# Reviewing a minibinder against an AlpA family phage regulatory protein

The binder covers a helix of the target that offers tryptophan, leucine and serine side chains, together with neighbouring strands and loops rich in positive charge. The target is an AlpA family phage regulatory protein from Gammaproteobacteria, and the binder has 94 residues.

Target sequence: MSDTAKRAIPETGFLRLTDVLQFIPISRSTWWLWVANGKAPAPIKLGPKTTAWKAEEISAFIEELSNRGKL

Starting binder: SNNQNVFGAGESDEVMAKADILSENLPDIYKANIGKPGSDVPLSSSQERRFRSVAEEHRPVFKKYADALEEFIEKGGFSKRLRELLEEVLKAVR

This is the structural model for those sequences.
Amino acid sequence: MSDTAKRAIPETGFLRLTDVLQFIPISRSTWWLWVANGKAPAPIKLGPKTTAWKAEEISAFIEELSNRGKL
Amino acid sequence: SNNQNVFGAGESDEVMAKADILSENLPDIYKANIGKPGSDVPLSSSQERRFRSVAEEHRPVFKKYADALEEFIEKGGFSKRLRELLEEVLKAVR
Repeated sequence: MSDTAKRAIPETGFLRLTDVLQFIPISRSTWWLWVANGKAPAPIKLGPKTTAWKAEEISAFIEELSNRGKL
Repeated sequence: SNNQNVFGAGESDEVMAKADILSENLPDIYKANIGKPGSDVPLSSSQERRFRSVAEEHRPVFKKYADALEEFIEKGGFSKRLRELLEEVLKAVR
């Protein structure tokens, strides 16, 4: 598991699944389940085989997760 | 001869999501049954129950990306019984 202190989420742009999971350390199958259930941001197709997430939506989702169940 | 892993280069992320489900949650079943098209690899009753449990848990992914599930089944070269189980999932979500 990489130290995420040196890999801030960019303010704009796109993150591939591998990048998303460096900030939200869950399994790939769990992430896809969250996406399919509408519990995580919907992906954007950058090409017919390439799926990504908007960086600002991932940032907002992390903030939501931080607020939802923990403190 | 075999120029590519069954799923490696060139597959869509949605197809790979199905591979991730099976390889992460049912690794014994997945490894024993992929790349063996039509082969008669048996599954125990316990393995079939585990498959059905995992398939039900991940049904939203299979349903949302059913076209990718169909492609996954066609390209995976699965042994006879696993292919049948995957086709049951596909039928159930369409």

In the binder's first helix, D13 and E14 form salt bridges with target R16 and K45, and both hydrogen-bond to T51. Further along, binder E24 and N25 hydrogen-bond to target S29. The binder's third helix lies over target S29, W32, L33, A36 and N37.

All structures here, and all verdicts on whether binding rises, falls or holds, come from computation rather than measurement. Each variant mutates the reference, meaning the best binder so far, initially the starting design.

## S12D, D13S and E14F

S12D, D13S and E14F yield a binder predicted to grip the target less firmly than the reference. D12 moves its contact from target K49 to K45. S13 still touches target W32 but gives up R16 and T51, while F14 finds no steady partner. Binder D20 gains a salt bridge to target R28, which apparently cannot make up for the two lost.

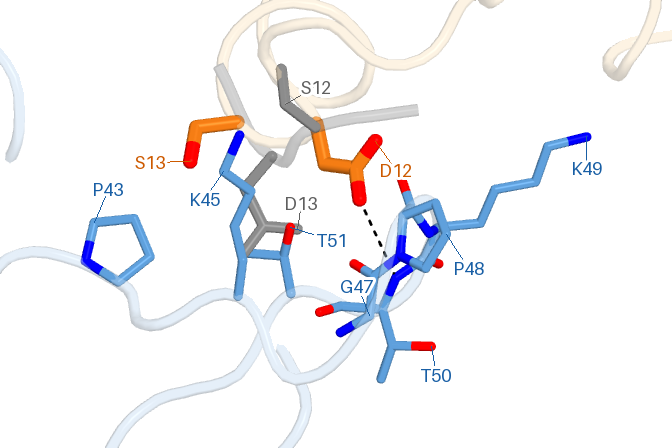
D13S and S12D near target K45, K49 and T51, with the old binder overlaid on the new pose, old side chains gray, new ones orange and target residues blue. Throughout, dashed lines are the polar contacts of just the one model drawn; the text follows the consensus of the predictions, so the two can differ.

## D13E, D20E and E24D

When D13E, D20E and E24D are introduced, the predicted complex is far weaker. All three keep their charge but change their reach toward target R16, R28 and S29, respectively. No reliable pose emerges, so the new contacts are unknown.

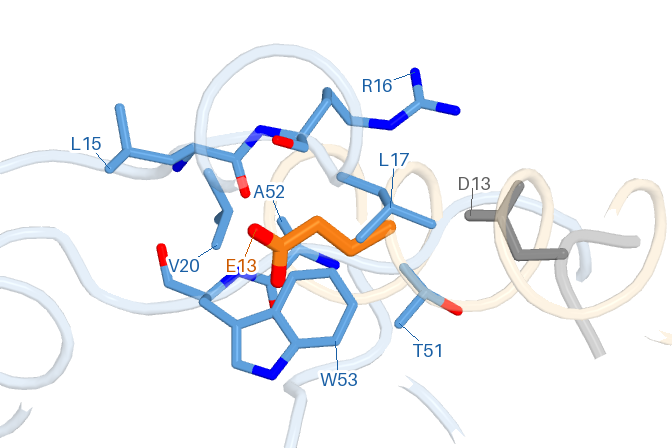
D13E near target R16 and T51, overlaid on the reference pose.

## D13E and E24D

D13E with E24D versus the reference gives the reference a large predicted advantage. E13 keeps the salt bridge to target R16 but loses the hydrogen bond to the T51 backbone, and D24 still bonds to target S29. Binder K75 also approaches the like-charged target K49. These changes may contribute, but hardly explain so large a drop.

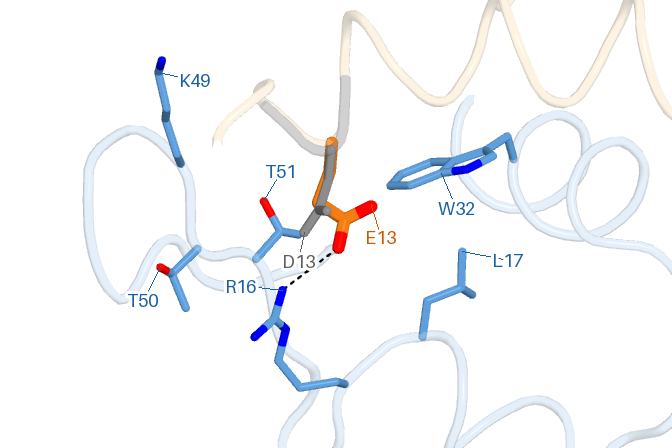
D13E beside target R16, W32 and T51.

## E24I, N25L and E57R

Relative to the reference, E24I, N25L and E57R make a much poorer predicted binder, with no trustworthy pose. Isoleucine and leucine side chains cannot replace the hydrogen bonds to target S29, a plausible cause. R57 also reverses a charge beside target L33.

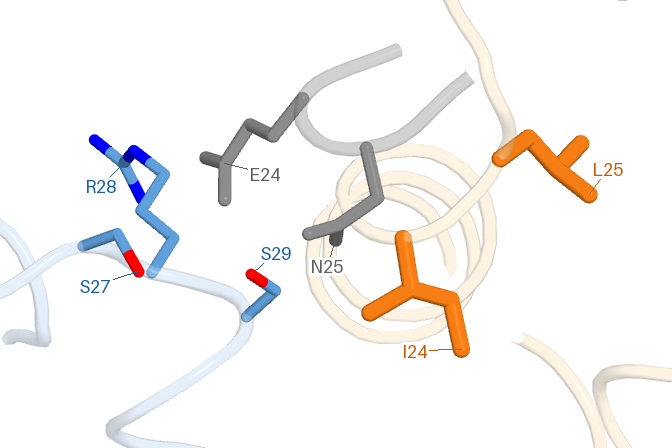
E24I and N25L near target R28 and S29, overlaid on the reference pose.

## D13E and E24Y

D13E and E24Y give a binder expected to hold the target far less firmly. The acid facing target R16 lengthens, and a bulky ring replaces the carboxylate bonded to target S29. With the placement uncertain, their effects cannot be separated.

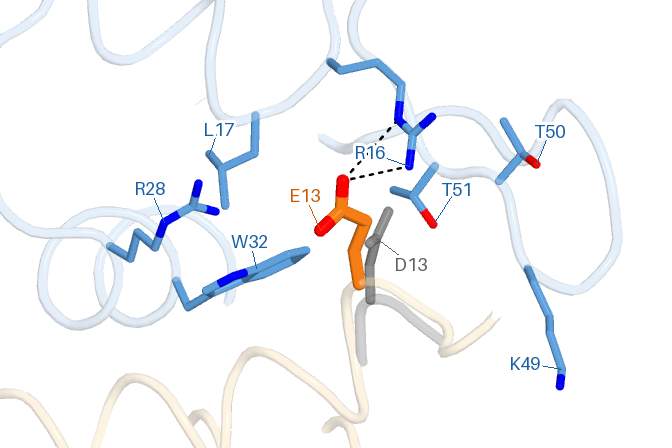
D13E with target R16, W32 and T51.

## E14W, E24Q and N25L

With E14W, E24Q and N25L, the modelled complex is much weaker and its geometry unresolved. W14 cannot form the salt bridge to target K45, while Q24 and L25 alter both hydrogen-bonding partners of target S29. Disturbing two polar sites at once probably costs too much.

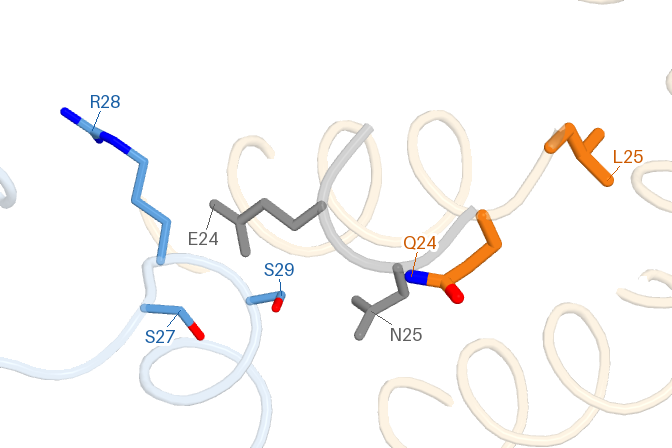
E24Q and N25L near target S27, R28 and S29, overlaid on the reference pose.

## S12L, D13E and H58I

Comparing S12L, D13E and H58I with the reference, predicted binding strongly favors the reference. Aliphatic side chains replace polar ones against target K49 and S29, and no dependable pose results. D13E recurs in these large losses, which casts suspicion on it, although it never appears alone.

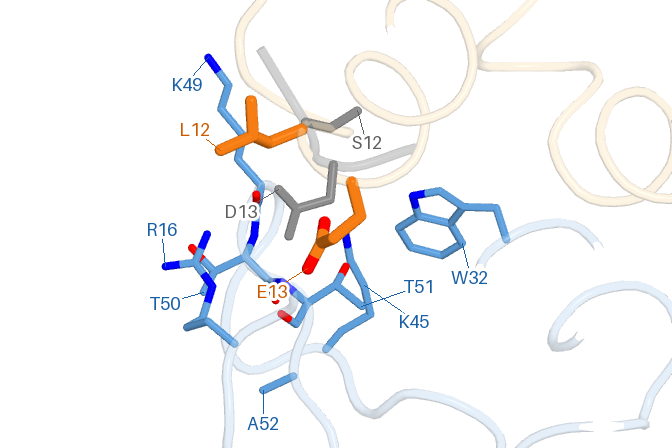
D13E and S12L near target R16, K49 and T51, overlaid on the reference pose.

## E11N, N25H and E57K

E11N, N25H and E57K make the design a far poorer binder in the prediction, leaving its position unclear. E11 and E57 only graze target K49 and L33, whereas N25 hydrogen-bonds to target S29. A histidine ring may fit that site badly, though losing two acids near a basic target could also matter.

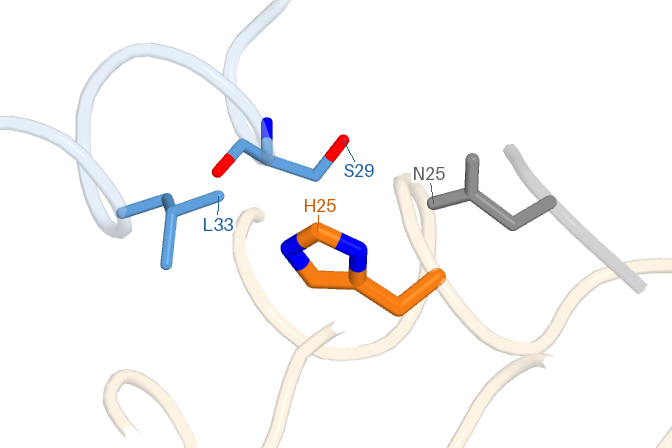
N25H near target S29 and L33, overlaid on the reference pose.

## E24D, P60Y and V61W

E24D, P60Y and V61W yield a much looser predicted grip, without a credible pose. Binder P60 and V61 fit against target W32, L33 and N37, where two large rings may find too little room. The shorter acid facing target S29 is another suspect.

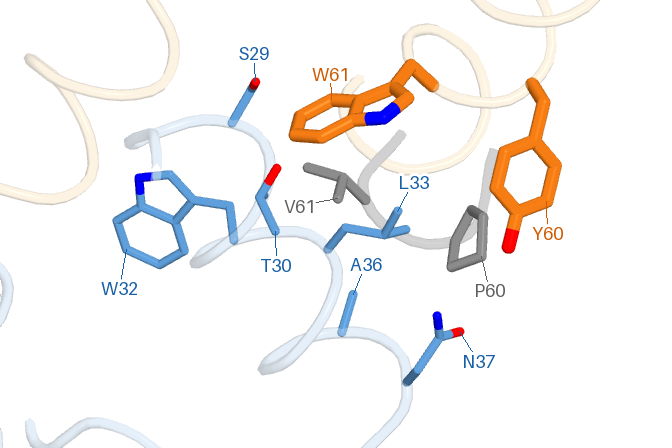
V61W and P60Y near target W32, L33, A36 and N37, overlaid on the reference pose.

## E14Q, A19T and K36R

When E14Q, A19T and K36R are introduced, the computed complex is far weaker and cannot be placed with confidence. Binder A19 and K36 have no steady target contacts. The likeliest cause is therefore E14Q, which removes the charge paired with target K45, though effects on the binder's fold remain possible.

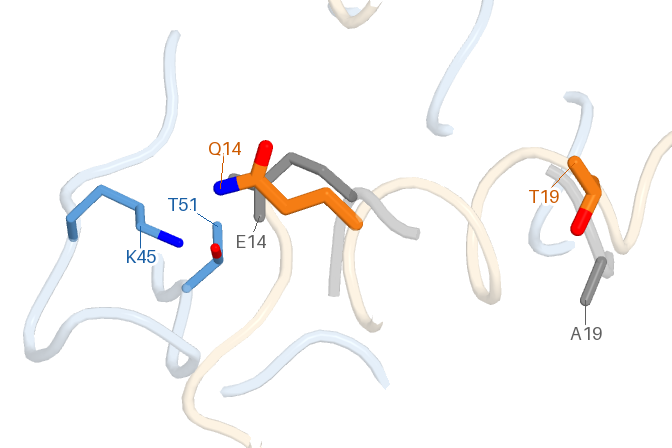
E14Q and A19T with target K45 and T51, overlaid on the reference pose.

## S12D and N25Q

S12D with N25Q versus the reference is roughly a tie in predicted binding. Q25 preserves the amide and its hydrogen bond to target S29. D12 adds a salt bridge to target K45, but binder G10 loses its backbone bond to K49, perhaps cancelling the gain. Neither mutation is kept.

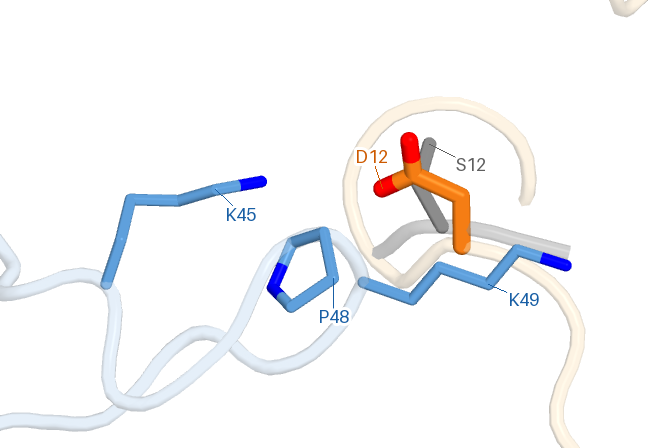
S12D beside target K45, P48 and K49.

## D20W and H58Y

Relative to the reference, D20W and H58Y make a better predicted binder. Where D20 touches only target R28, W20 spreads across L17, R28 and W32. Y58 retains the histidine's contact with target S29, adds a hydrogen bond to it and reaches L33. Both rings plausibly cover more nonpolar surface while sparing the polar contacts. This variant becomes the reference.

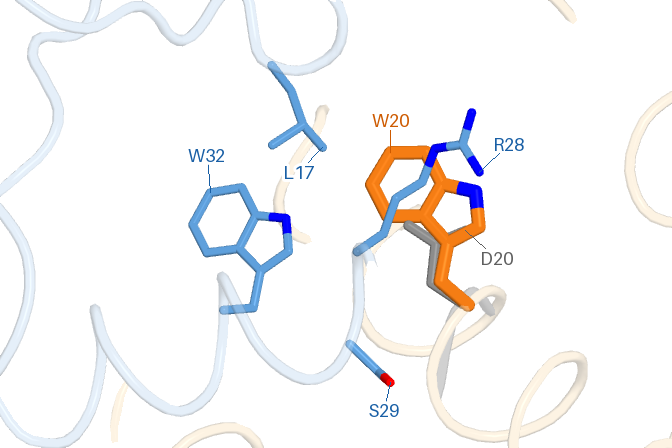
D20W among target L17, R28, S29 and W32.

## E11Y and E57K

E11Y and E57K produce a binder expected to grip about as firmly as the new reference. Y11 loses the glutamate's faint contact with target K49, while K57 settles against target L33, presumably through its hydrocarbon stem. Binder D13 loses its bond to the target T51 backbone. The reference stands.

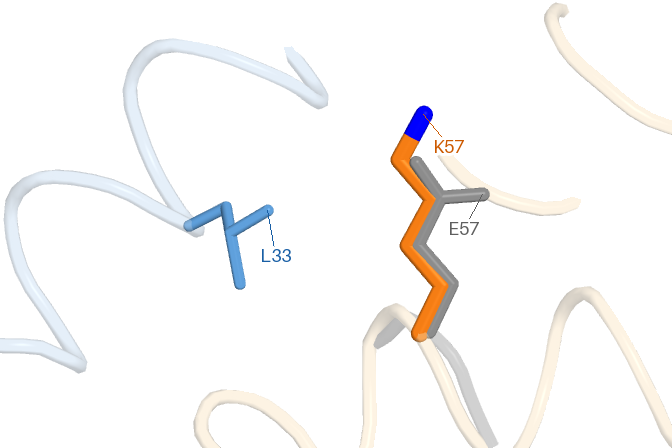
E57K beside target L33.

## E11Y, W20D and S79A

With E11Y, W20D and S79A, the predicted complex is about as tight as before. Back as aspartate, position 20 touches target R28 but neither L17 nor W32. Y11 only brushes target K49, A79 makes no steady contact, and binder D13 gains a backbone bond to K49. The tryptophan thus seems dispensable here, hinting that Y58 matters more. The reference is unchanged.

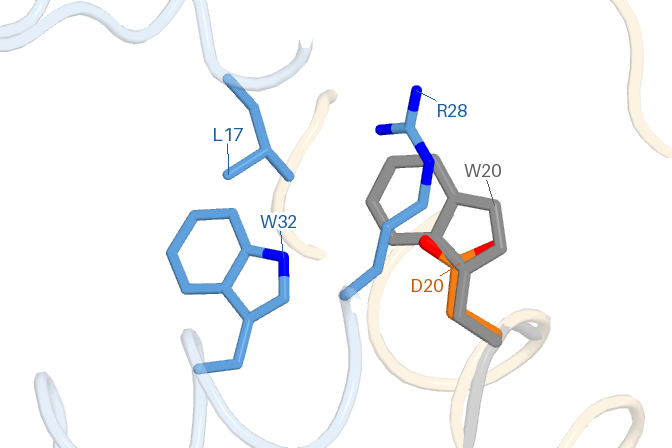
W20D with target L17, R28 and W32.

## W20D, A32S and Y58H

Setting W20D, A32S and Y58H against the reference, the predicted advantage lies heavily with the reference. The pose shifts, leaving D20 with a backbone hydrogen bond to target S29, while H58 loses S29 and only skims L33. Since the preceding variant tolerates W20D, the loss of Y58 is a likely cause. Binder S32 has no steady target contact, but could act through the fold.

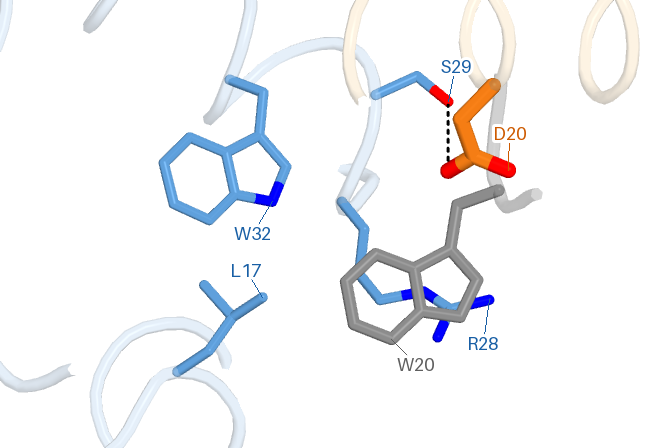
W20D with target L17, R28, S29 and W32.

## D13I and Y65Q

D13I and Y65Q leave a far poorer predicted binder with no convincing pose. Isoleucine cannot pair with target R16, and glutamine removes a ring that rests on target W32. Either loss could contribute.

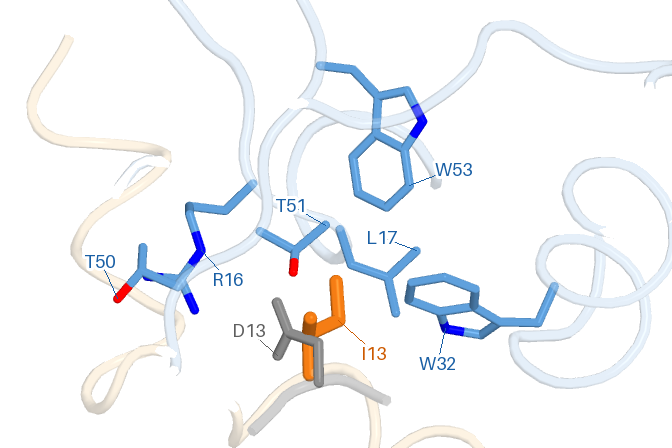
D13I near target R16, W32 and T51, overlaid on the reference pose.

## S12Q, D13T and E24Q

S12Q, D13T and E24Q yield a binder modelled to grip far less firmly, in no well-defined position. The side chain beside target K49 grows, and the acids facing R16 and S29 become neutral. Polarity alone seems insufficient to replace those two carboxylates together.

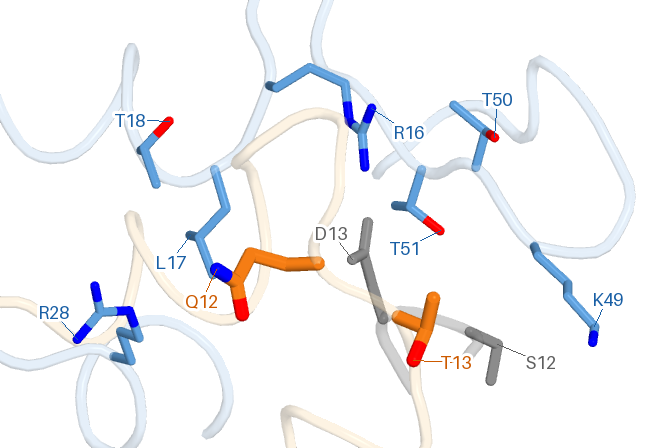
D13T and S12Q near target R16, K49 and T51, overlaid on the reference pose.

## E11D and P60T

When E11D and P60T are introduced, the expected complex is much weaker and its pose uncertain. Position 11 is marginal and tolerates tyrosine, so suspicion falls on P60T. Proline fits against target L33 and N37 and restricts the binder's backbone, roles that threonine may not reproduce.

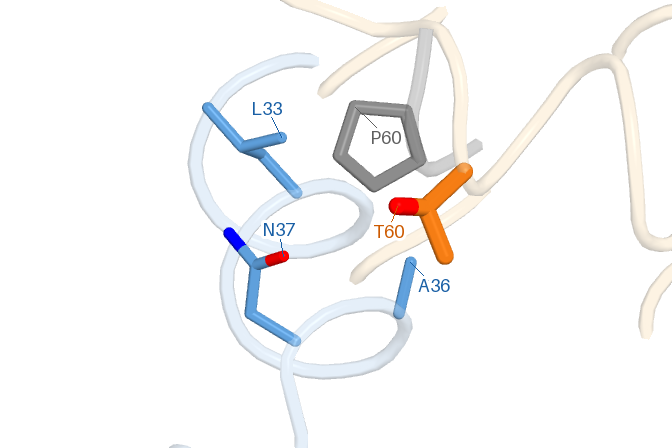
P60T near target L33, A36 and N37, overlaid on the reference pose.

## Q4N, K18M and E57K

Q4N, K18M and E57K versus the reference gives the variant the predicted advantage, and all three are kept. K57 again lies against target L33, while positions 4 and 18 have no steady target contact before or after. Binder D13 gains a backbone bond to target K49 and loses contact with W32. Because E57K earlier ties when paired with E11Y, the contacts do not fully explain this gain.

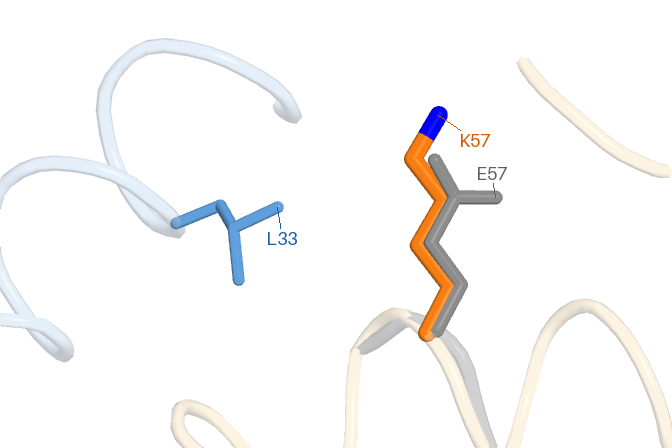
E57K against target L33.

## The resulting design

The best design carries Q4N, K18M, D20W, E57K and H58Y. It is predicted to bind better than the starting design, with a confidently modelled interface.

Final binder: SNNNNVFGAGESDEVMAMAWILSENLPDIYKANIGKPGSDVPLSSSQERRFRSVAEKYRPVFKKYADALEEFIEKGGFSKRLRELLEEVLKAVR

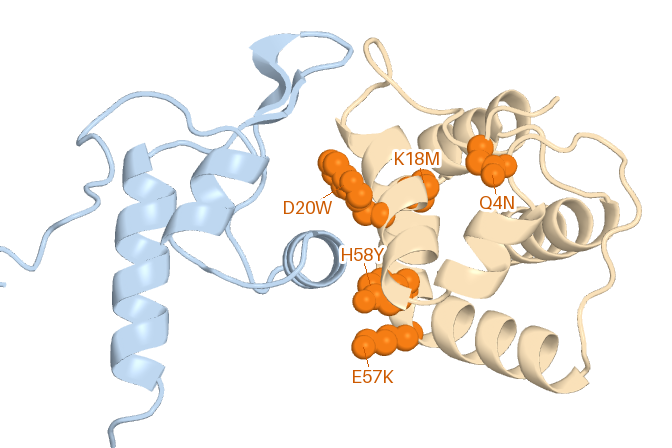
The whole final complex, with the target pale blue, the binder pale orange and side chains that differ from the start as orange spheres.

## What this target wants

The predictions favor keeping binder D13 and E14 as acidic anchors for target R16, K45 and T51. Around target S29, they favor glutamate at binder position 24, an amide at 25 and tyrosine at 58, which also reaches L33. Over target W32, L33, A36 and N37, they favor the compact P60 and V61, with Y65 alongside.

Tryptophan at binder position 20 and lysine at 57 add packing, but neither appears decisive alone. Positions 11 and 12 allow some variation.

Every variant that replaces binder D13, E14, E24 or P60 is predicted to bind worse, even when the charge is conserved. Because mutations arrive in groups, these assignments remain inferences, but they argue against resizing or neutralizing those acids, placing aliphatic side chains against target S29, or crowding positions 60 and 61 with large rings.